# Mutating a minibinder against CheW

The target was the chemotaxis protein CheW from Gammaproteobacteria.

Target sequence: MSTAEQQGAKNGLQQTLANGNQPSAQDFADQQQYLTFLMQDEEYGIDILNVQEIRGWGNVSPIPNAPNYVSGVINLRGAIVPVIDLRMLFHLSDSNYDENTVVIVLKVSTEKVNRIMGIVVDAVSDVFSLLPADKQPPPSVNRNFSHDFIEGLTEVKGKMVILLDSERLLHLENNL

Starting binder sequence: HSEIERLFAEIARGGHTRKEMEALFEELYRLIEAVPDPREKARLRIRFLQAQIEYLIRLQEAQ

Folding the sequences together gives this model.
């Protein structure tokens, strides 16, 4: 069994199951879990509790006169769900569609709020667990268009992961 | 990819300890990463992540 193959499987699964950082019963209960995905070689994360579904790119119907980052709508089991291209919203240079391109359907459902929206990204990657104390605040200098949606930063296996605020993203539904 | 389908079915059936589930996901990950067709690998990765997310949410709810 190759070292790289074994290390990748073991590290990802153990972090996913809350064994990443000296777990205890209290640490396990406090951990947040994120789905990571890629856009233009940057890694992003969203809380798995807001992930309704992941699907391959396709079957998106355009909306006339919508902003350029609005890909359109999909039919999700009879419901019409708006879809935005997060790469275009963040002004990233690559908006290609290939076999790795996915739509992540996000949802928040509370007593006061019920929102659902798809986001288009380059690829899905992994799931990891994070203690809230290991989340760093976003940088104070706004360098790109994603800043208003960043809830924090963290490092996973030496690579920065940009954690997005799913509720802030879902507020974009109001503009659709 | 009969072995991949067997592992997905075993995960879905349930009745495993946490340690057994971790081993099933580890083996499934390894097999999916070895799939040569990039289209099929991408589709299987989506399916793997959905199963993993469902499992993790159930663990949180059992807390």
């Amino acid at each position: 069994m190759s070292t790289a193959e074994q290390q990748g499987a073991k590290n990802g699964l153990q972090q996913t199951l809350a064994n990443g950082n000296q777990p205890s019963a209290q640490d396990f209960a406090d951990q947040q879990q994120y789905l990571t995905f890629l856009m233009q070689d940057e890694e992003y994360g969203i809380d798995i509790l807001n992930v309704q579904e992941i699907r391959g790119w396709g079957n998106v119907s355009p909306i006339p006169n919508a902003p350029n980052y609005v890909s359109g709508v999909i039919n999700l089991r009879g419901a019409i769900v708006p879809v935005i291209d997060l790469r275009m919203l963040f002004h990233l240079s690559d908006s290609n569609y290939d076999e790795n391109t996915v739509v992540i359907v996000l949802k928040v459902s509370t007593e006061k709020v019920n929102r659902i929206m798809g986001i288009v990204v380059d690829a899905v990657s992994d799931v990891f667990s994070l203690l809230p104390a290991d989340k760093q605040p976003p940088p104070s200098v706004n360098r790109n268009f994603s800043h208003d949606f960043i809830e924090g930063l963290t490092e996973v296996k030496g690579k920065m992961v940009i954690l997005l605020d799913s509720e802030r993203l879902l507020h974009l539904e109001n503009n659709l | 990819h009969s072995e991949i389908e067997r592992l997905f079915a075993e995960i879905a059936r349930g009745g495993h300890t946490r340690k057994e589930m971790e081993a099933l996901f580890e083996e499934l990950y390894r097999l999916i990463e070895a799939v040569p067709d990039p289209r099929e690998k991408a589709r299987l990765r989506i399916r793997f992540l959905q199963a993993q997310i469902e499992y993790l949410i159930r663990l949180q709810e059992a807390q």

All structures and binding effects here were computed rather than measured, and they may be mistaken.

## Round 1: asparagine in place of Leu49

Leu49, on the binder's third helix, rested against target Val124 and Asp126. Given asparagine there, predicted binding dropped. No reliable binding arrangement emerged, perhaps because a small polar amide could not replace leucine's nonpolar packing. The starting design remained the template, the design on which further mutations were made.

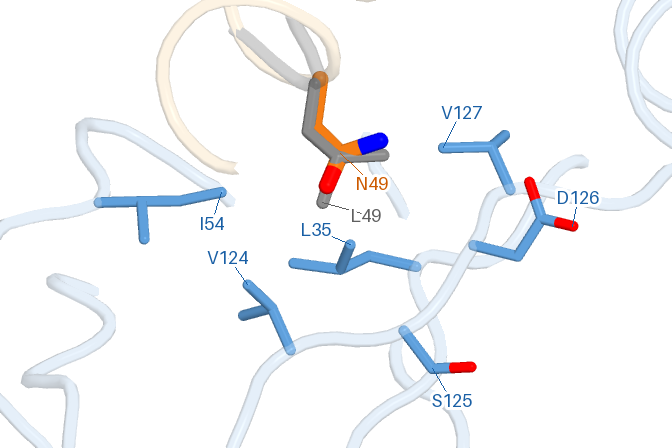
Asparagine (orange) in place of Leu49 (gray), overlaid on the template's pose, with target residues including Leu35, Val124 and Asp126 in blue. Each close-up shows one of several predicted models, with close polar atoms joined by dashes; the text goes by what most predictions agree on, which may be fewer bonds.

## Round 2: glutamate in place of Leu49, leucine in place of Gln52

Binder Leu49 lay against target Val124 and Asp126, while Gln52, a helical turn away, grazed target Thr16 and Val127. When both mutations were applied, contact with the target was predicted to weaken greatly. The variant could not be placed with confidence and was discarded. Glutamate may have been repelled by target Asp126, although its effect was not isolated.

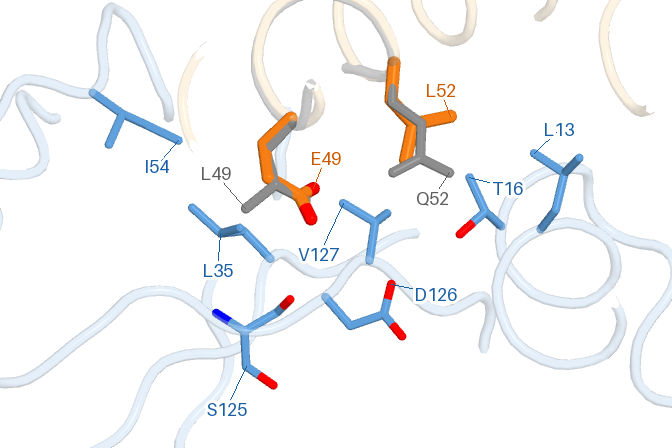
Glutamate in place of Leu49 and leucine in place of Gln52, overlaid on the template's pose near target Thr16, Asp126 and Val127.

## Round 3: methionine in place of Tyr29, glutamine in place of Leu49

Tyr29, on the binder's second helix, had no consistent target contact, whereas Leu49 met target Val124 and Asp126. This variant's predicted affinity was far lower than the template's. Its position on CheW was uncertain, and the template stayed. Another polar replacement for Leu49 suggested a need for hydrophobicity there, though losing Tyr29 may also have mattered.

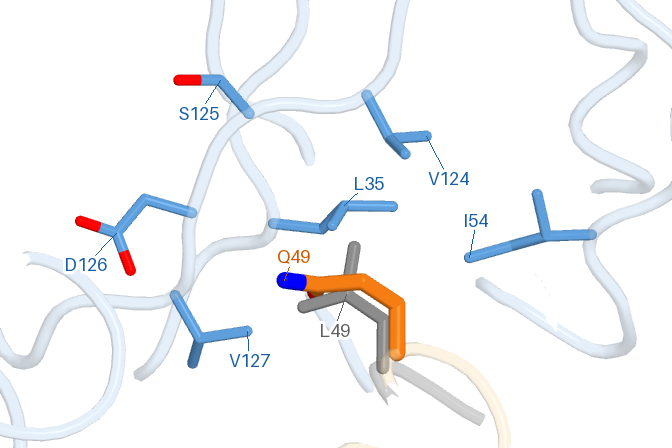
Glutamine in place of Leu49, with target Leu35, Ile54, Val124 and Asp126.

## Round 4: leucine in place of Ala42, aspartate in place of Leu56

On the binder's third helix, Ala42 touched target Glu99 and Leu56 touched target Ile48. With these mutations, modelled binding fell, so neither was kept. The binder sat differently, with Leu42 against target Leu49 and Asp56 against target Val124. A charge facing a nonpolar patch, or added bulk at position 42, could have disfavored the original arrangement.

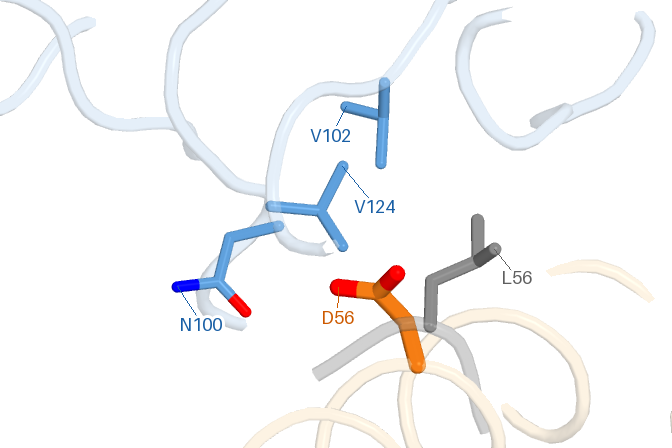
Aspartate in place of Leu56, with the old binder overlaid on the new pose near target Asn100, Val102 and Val124.

## Round 5: arginine in place of Glu22, serine in place of Arg30

Neither of these second-helix binder residues made lasting contact with CheW. Once both were replaced, the interaction was expected to weaken. The binder shifted, and Arg22 lay against target Leu17 and Ala18, hydrogen bonding to the former's backbone, while binder Gln52 reached target Leu13. These added contacts did not explain the decline. The template was unchanged.

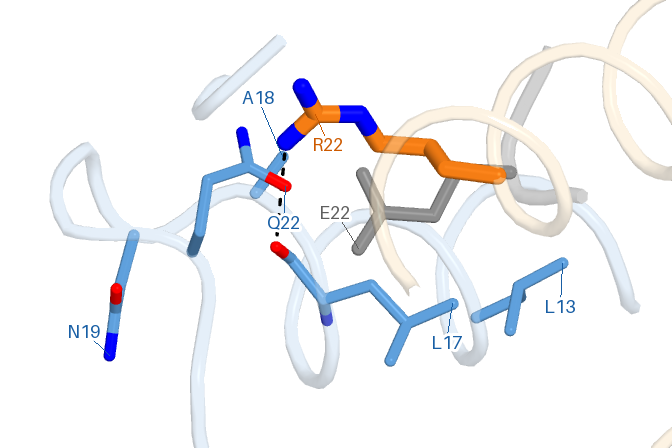
Arginine in place of Glu22, with target Leu13, Leu17 and Ala18.

## Round 6: leucine in place of Tyr29, tyrosine in place of Arg39

Binder Tyr29 had no regular target partner, while Arg39 on the third helix leaned on target Glu99. Computed affinity was much lower than the template's. No dependable pose was found, and both mutations were dropped. Removing a positive charge beside an acidic residue was one plausible cause, and altered packing around position 29 was another.

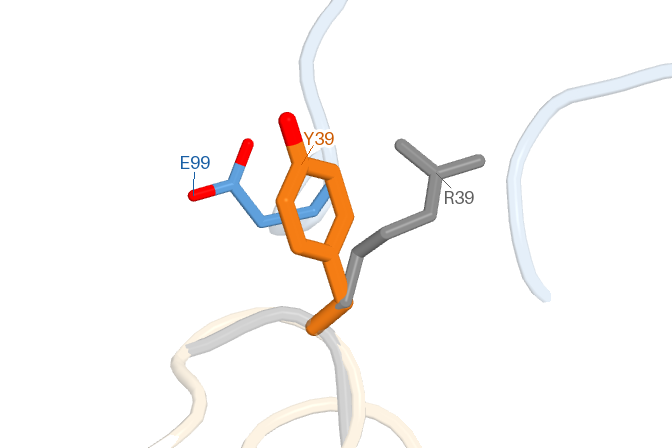
Tyrosine in place of Arg39, overlaid on the template's pose beside target Glu99.

## Round 7: lysine in place of Phe25

Phe25, on the binder's second helix, did not consistently touch CheW. Given lysine there, predicted binding dropped steeply. The variant had no convincing placement, so phenylalanine stayed. Its ring may have helped hold the binder's helices together, a job for which a charged side chain is poorly suited.

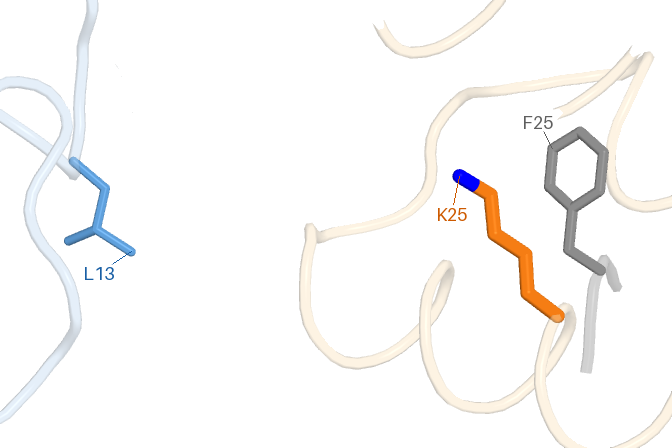
Lysine in place of Phe25, with target Leu13.

## Round 8: aspartate in place of Glu22, valine in place of Leu56

Binder Glu22 lacked a steady partner, and Leu56 rested on target Ile48. When both were shortened, contact with CheW was predicted to weaken sharply. The pose was unresolved, and the template stood. Valine may have reached the target less well, and both new residues generally favor helices less than those they replaced.

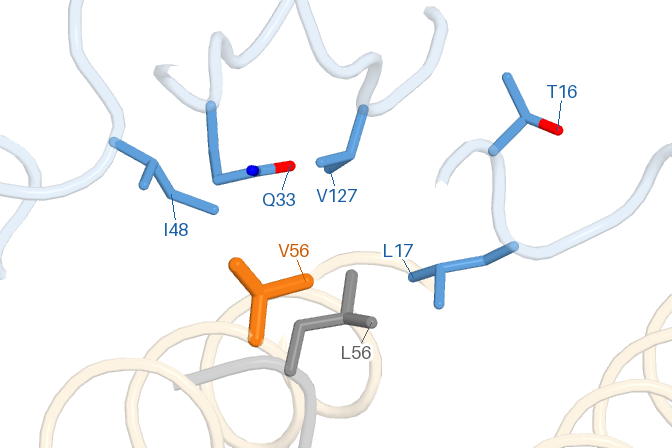
Valine in place of Leu56, with target Gln33, Ile48 and Val127.

## Round 9: phenylalanine in place of Tyr55

Tyr55 sat on the binder's third helix without a persistent target contact. The phenylalanine variant's modelled affinity was higher than the template's. The binder shifted, but Phe55 had no steady partner either, so direct contacts did not account for the gain. Losing the hydroxyl may have improved packing within the binder. This variant became the template.

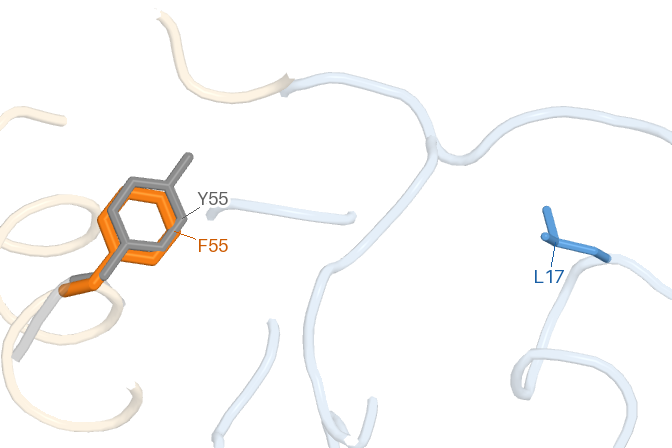
Phenylalanine in place of Tyr55, with target Leu17.

## Round 10: serine in place of Tyr29, isoleucine in place of Gln60

In the new template, Tyr29 touched target Ala9, and Gln60, late in the third helix, hydrogen bonded to target Gln33. With both mutations, computed binding fell a long way. In a shifted pose, Ser29 only brushed target Arg77, Ile60 met target Glu99 and Asn100, and binder Leu56 left target Gln33. Isoleucine's side chain cannot hydrogen bond and serine lacks tyrosine's bulk, so either could have contributed. Neither was retained.

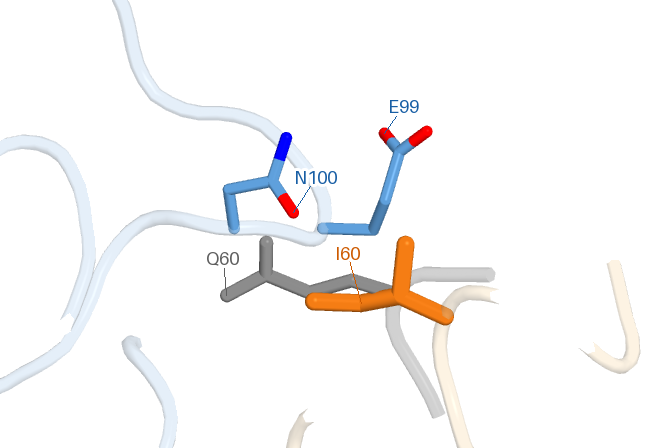
Isoleucine in place of Gln60, with the old binder overlaid on the new pose near target Glu99 and Asn100.

## Round 11: proline in place of Glu22, tyrosine in place of Gln50

Binder Glu22 had no stable target contact, but Gln50, midway along the third helix, hydrogen bonded to the backbone of target Ile54. With this pair applied, the interaction was expected to weaken severely. No trustworthy pose resulted, and the pair was set aside. Proline could have disrupted the second helix, or tyrosine could have cost the backbone bond.

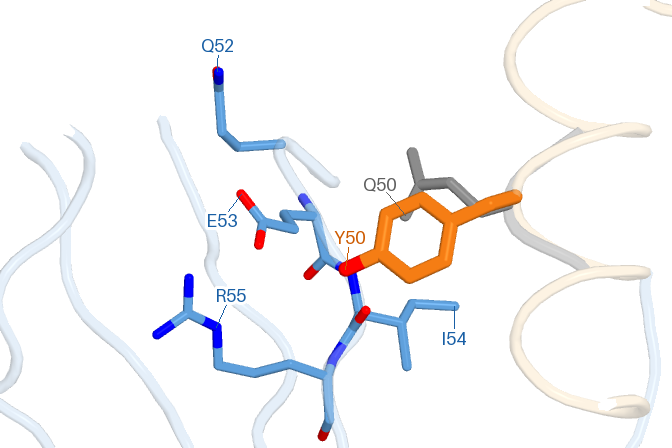
Tyrosine in place of Gln50, overlaid on the template's pose near target Glu53, Ile54 and Arg55.

## Round 12: arginine in place of Gln50, lysine in place of Gln52

Binder Gln50 bonded to the backbone of target Ile54, and binder Gln52 skimmed target Val127. This variant's predicted affinity exceeded the template's. Arg50 formed a salt bridge with target Glu53, while Lys52 formed one with target Asp126 and lay against target Val127. As the pose shifted, binder Ala42, Ile53 and Gln60 lost their respective interactions with target Glu99, Val127 and Gln33. Matching the target's negative charges probably outweighed those losses, and both mutations entered the template.

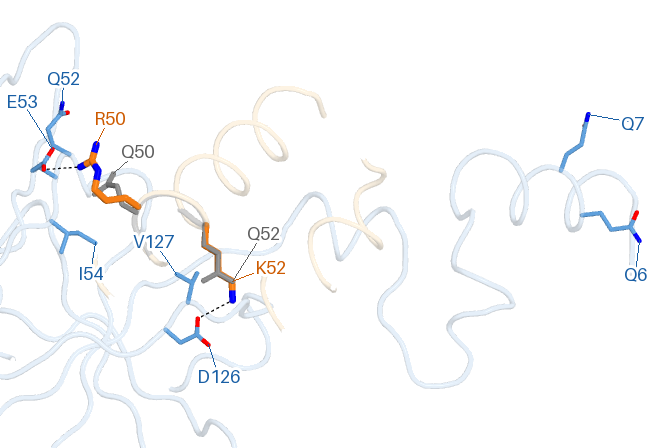
Arginine in place of Gln50 and lysine in place of Gln52, with target Glu53, Asp126 and Val127.

## Round 13: valine in place of Arg18, arginine in place of Gln60

Arg18, on the binder's second helix, had no regular partner, and Gln60 now only grazed target Gln31, Gln33 and Leu49. Given these mutations, modelled binding rose. In a shifted pose, Arg60 hydrogen bonded to target Gln33 and the backbones of target Phe28 and Gln31, and rested on target Phe28 and Leu49. Binder Leu59 and Gln63 also reached that phenylalanine, while Val18 scarcely met target Gln22. Arginine's reach and hydrogen bond donors plausibly suited this site, though the mutations were not tested separately. Both were carried forward.

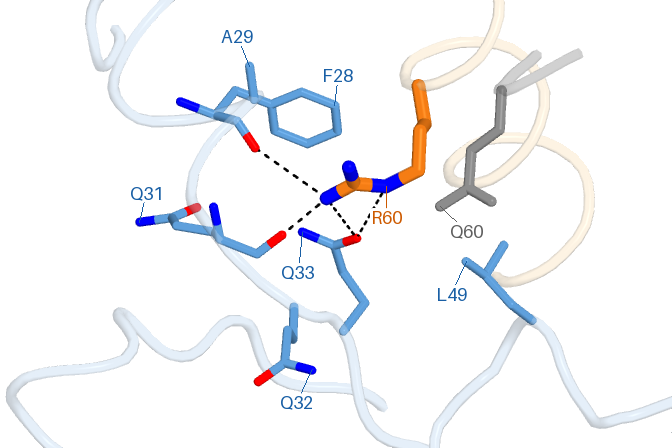
Arginine in place of Gln60, with target Phe28, Gln31, Gln33 and Leu49.

## Round 14: aspartate in place of Glu22, methionine in place of Ile53

Binder Glu22 still had no steady contact, while Ile53 on the third helix nestled against target Leu35 and Ile48. When both were changed, binding was predicted to persist about unchanged. The pose shifted, and Met53 kept those partners and added target Val51 and Ile54. Binder Leu49 also reached target Ile54, and Phe55 met target Leu13. The patch apparently accepted either hydrophobic side chain, with no net benefit from the extra contacts. The template stayed as it was.

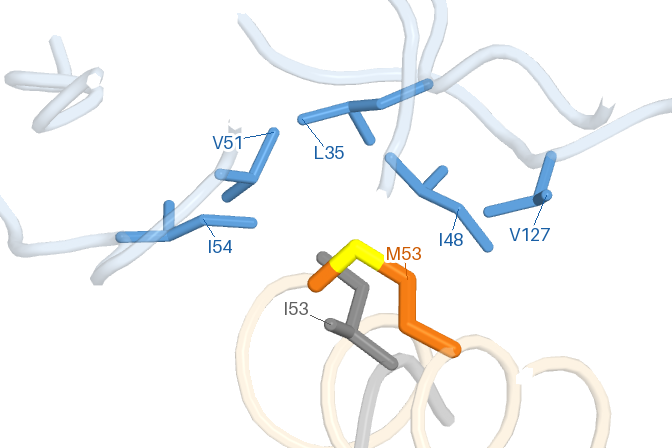
Methionine in place of Ile53, with target Leu35, Ile48, Val51 and Ile54.

## Round 15: asparagine in place of Ala42, tyrosine in place of Leu56

Binder Ala42 lightly touched target Glu99 and Asn100, and Leu56 lay on target Ile48 and Val127. Computed affinity was higher than the template's. Asn42 settled against both of those loop residues and hydrogen bonded to the backbone of target Glu99, while Tyr56 covered target Gln33 and Val127.

Elsewhere, binder Arg45 gained a hydrogen bond to target Asn100, and binder Phe48 and Leu49 met target Asp126 and Ile54, respectively. Binder Ile46, Ile53 and Arg60 lost their respective packing against target Val102, Leu35 and Phe28. An amide anchoring the loop and a broader ring could each have helped, and the pair joined the template.

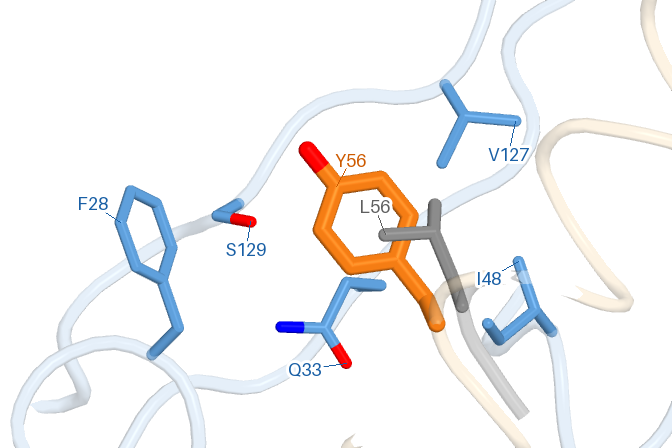
Tyrosine in place of Leu56, with target Gln33, Ile48 and Val127.

## Round 16: histidine in place of Asn42

Binder Asn42 sat against target Glu99 and Asn100, bonding to the former's backbone. Given histidine there, predicted binding dropped sharply. The pose shifted, yet His42 kept the same contacts, which left the loss unexplained. The bulkier ring may have seated the helix less favorably. Asparagine was retained.

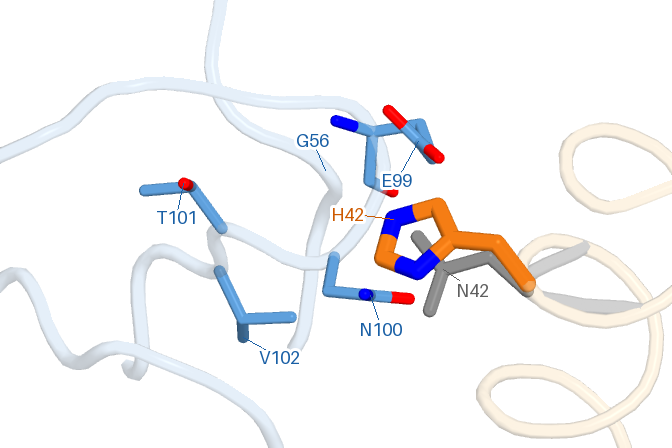
Histidine in place of Asn42, with the old binder overlaid on the new pose near target Glu99 and Asn100.

## The final design and what CheW wanted

The best design was the template from round 15, with a confidently modelled interface and far better predicted binding than the start. It carried Val18, Asn42, Arg50, Lys52, Phe55, Tyr56 and Arg60.

Final binder sequence: HSEIERLFAEIARGGHTVKEMEALFEELYRLIEAVPDPREKNRLRIRFLRAKIEFYIRLREAQ

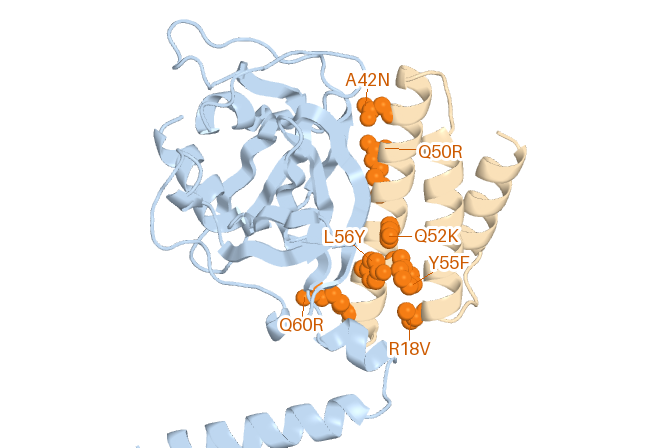
The final complex, with the target in pale blue, the binder in pale orange and side chains that differ from the start as orange spheres.

The predictions favored an interface carried by the binder's third helix, with a hydrophobic center. Ile46 lay on target Ile54 and Arg55, Leu49 on target Leu35, Ile54 and Val124 through Asp126, and Ile53 on target Ile48. Methionine also appeared tolerable at position 53.

Around that center, they favored long, positive side chains: Arg50 facing target Glu53, Lys52 facing target Asp126, and Arg60 reaching target Gln33. A compact amide at binder position 42, flanked by Arg39 and Arg45, suited the target loop at Glu99 and Asn100, and an aromatic ring at position 56 suited target Gln33 and Val127. Most of these preferences were inferred from paired mutations, and only phenylalanine at position 55 gave a predicted gain in isolation.

The predictions argued against polar or acidic residues at binder position 49, lysine at 25 and histidine at 42. Less conclusively, they disfavored replacing Tyr29 or Arg39, putting aspartate or valine at 56, tyrosine at 50 or isoleucine at 60, and introducing proline into the second helix.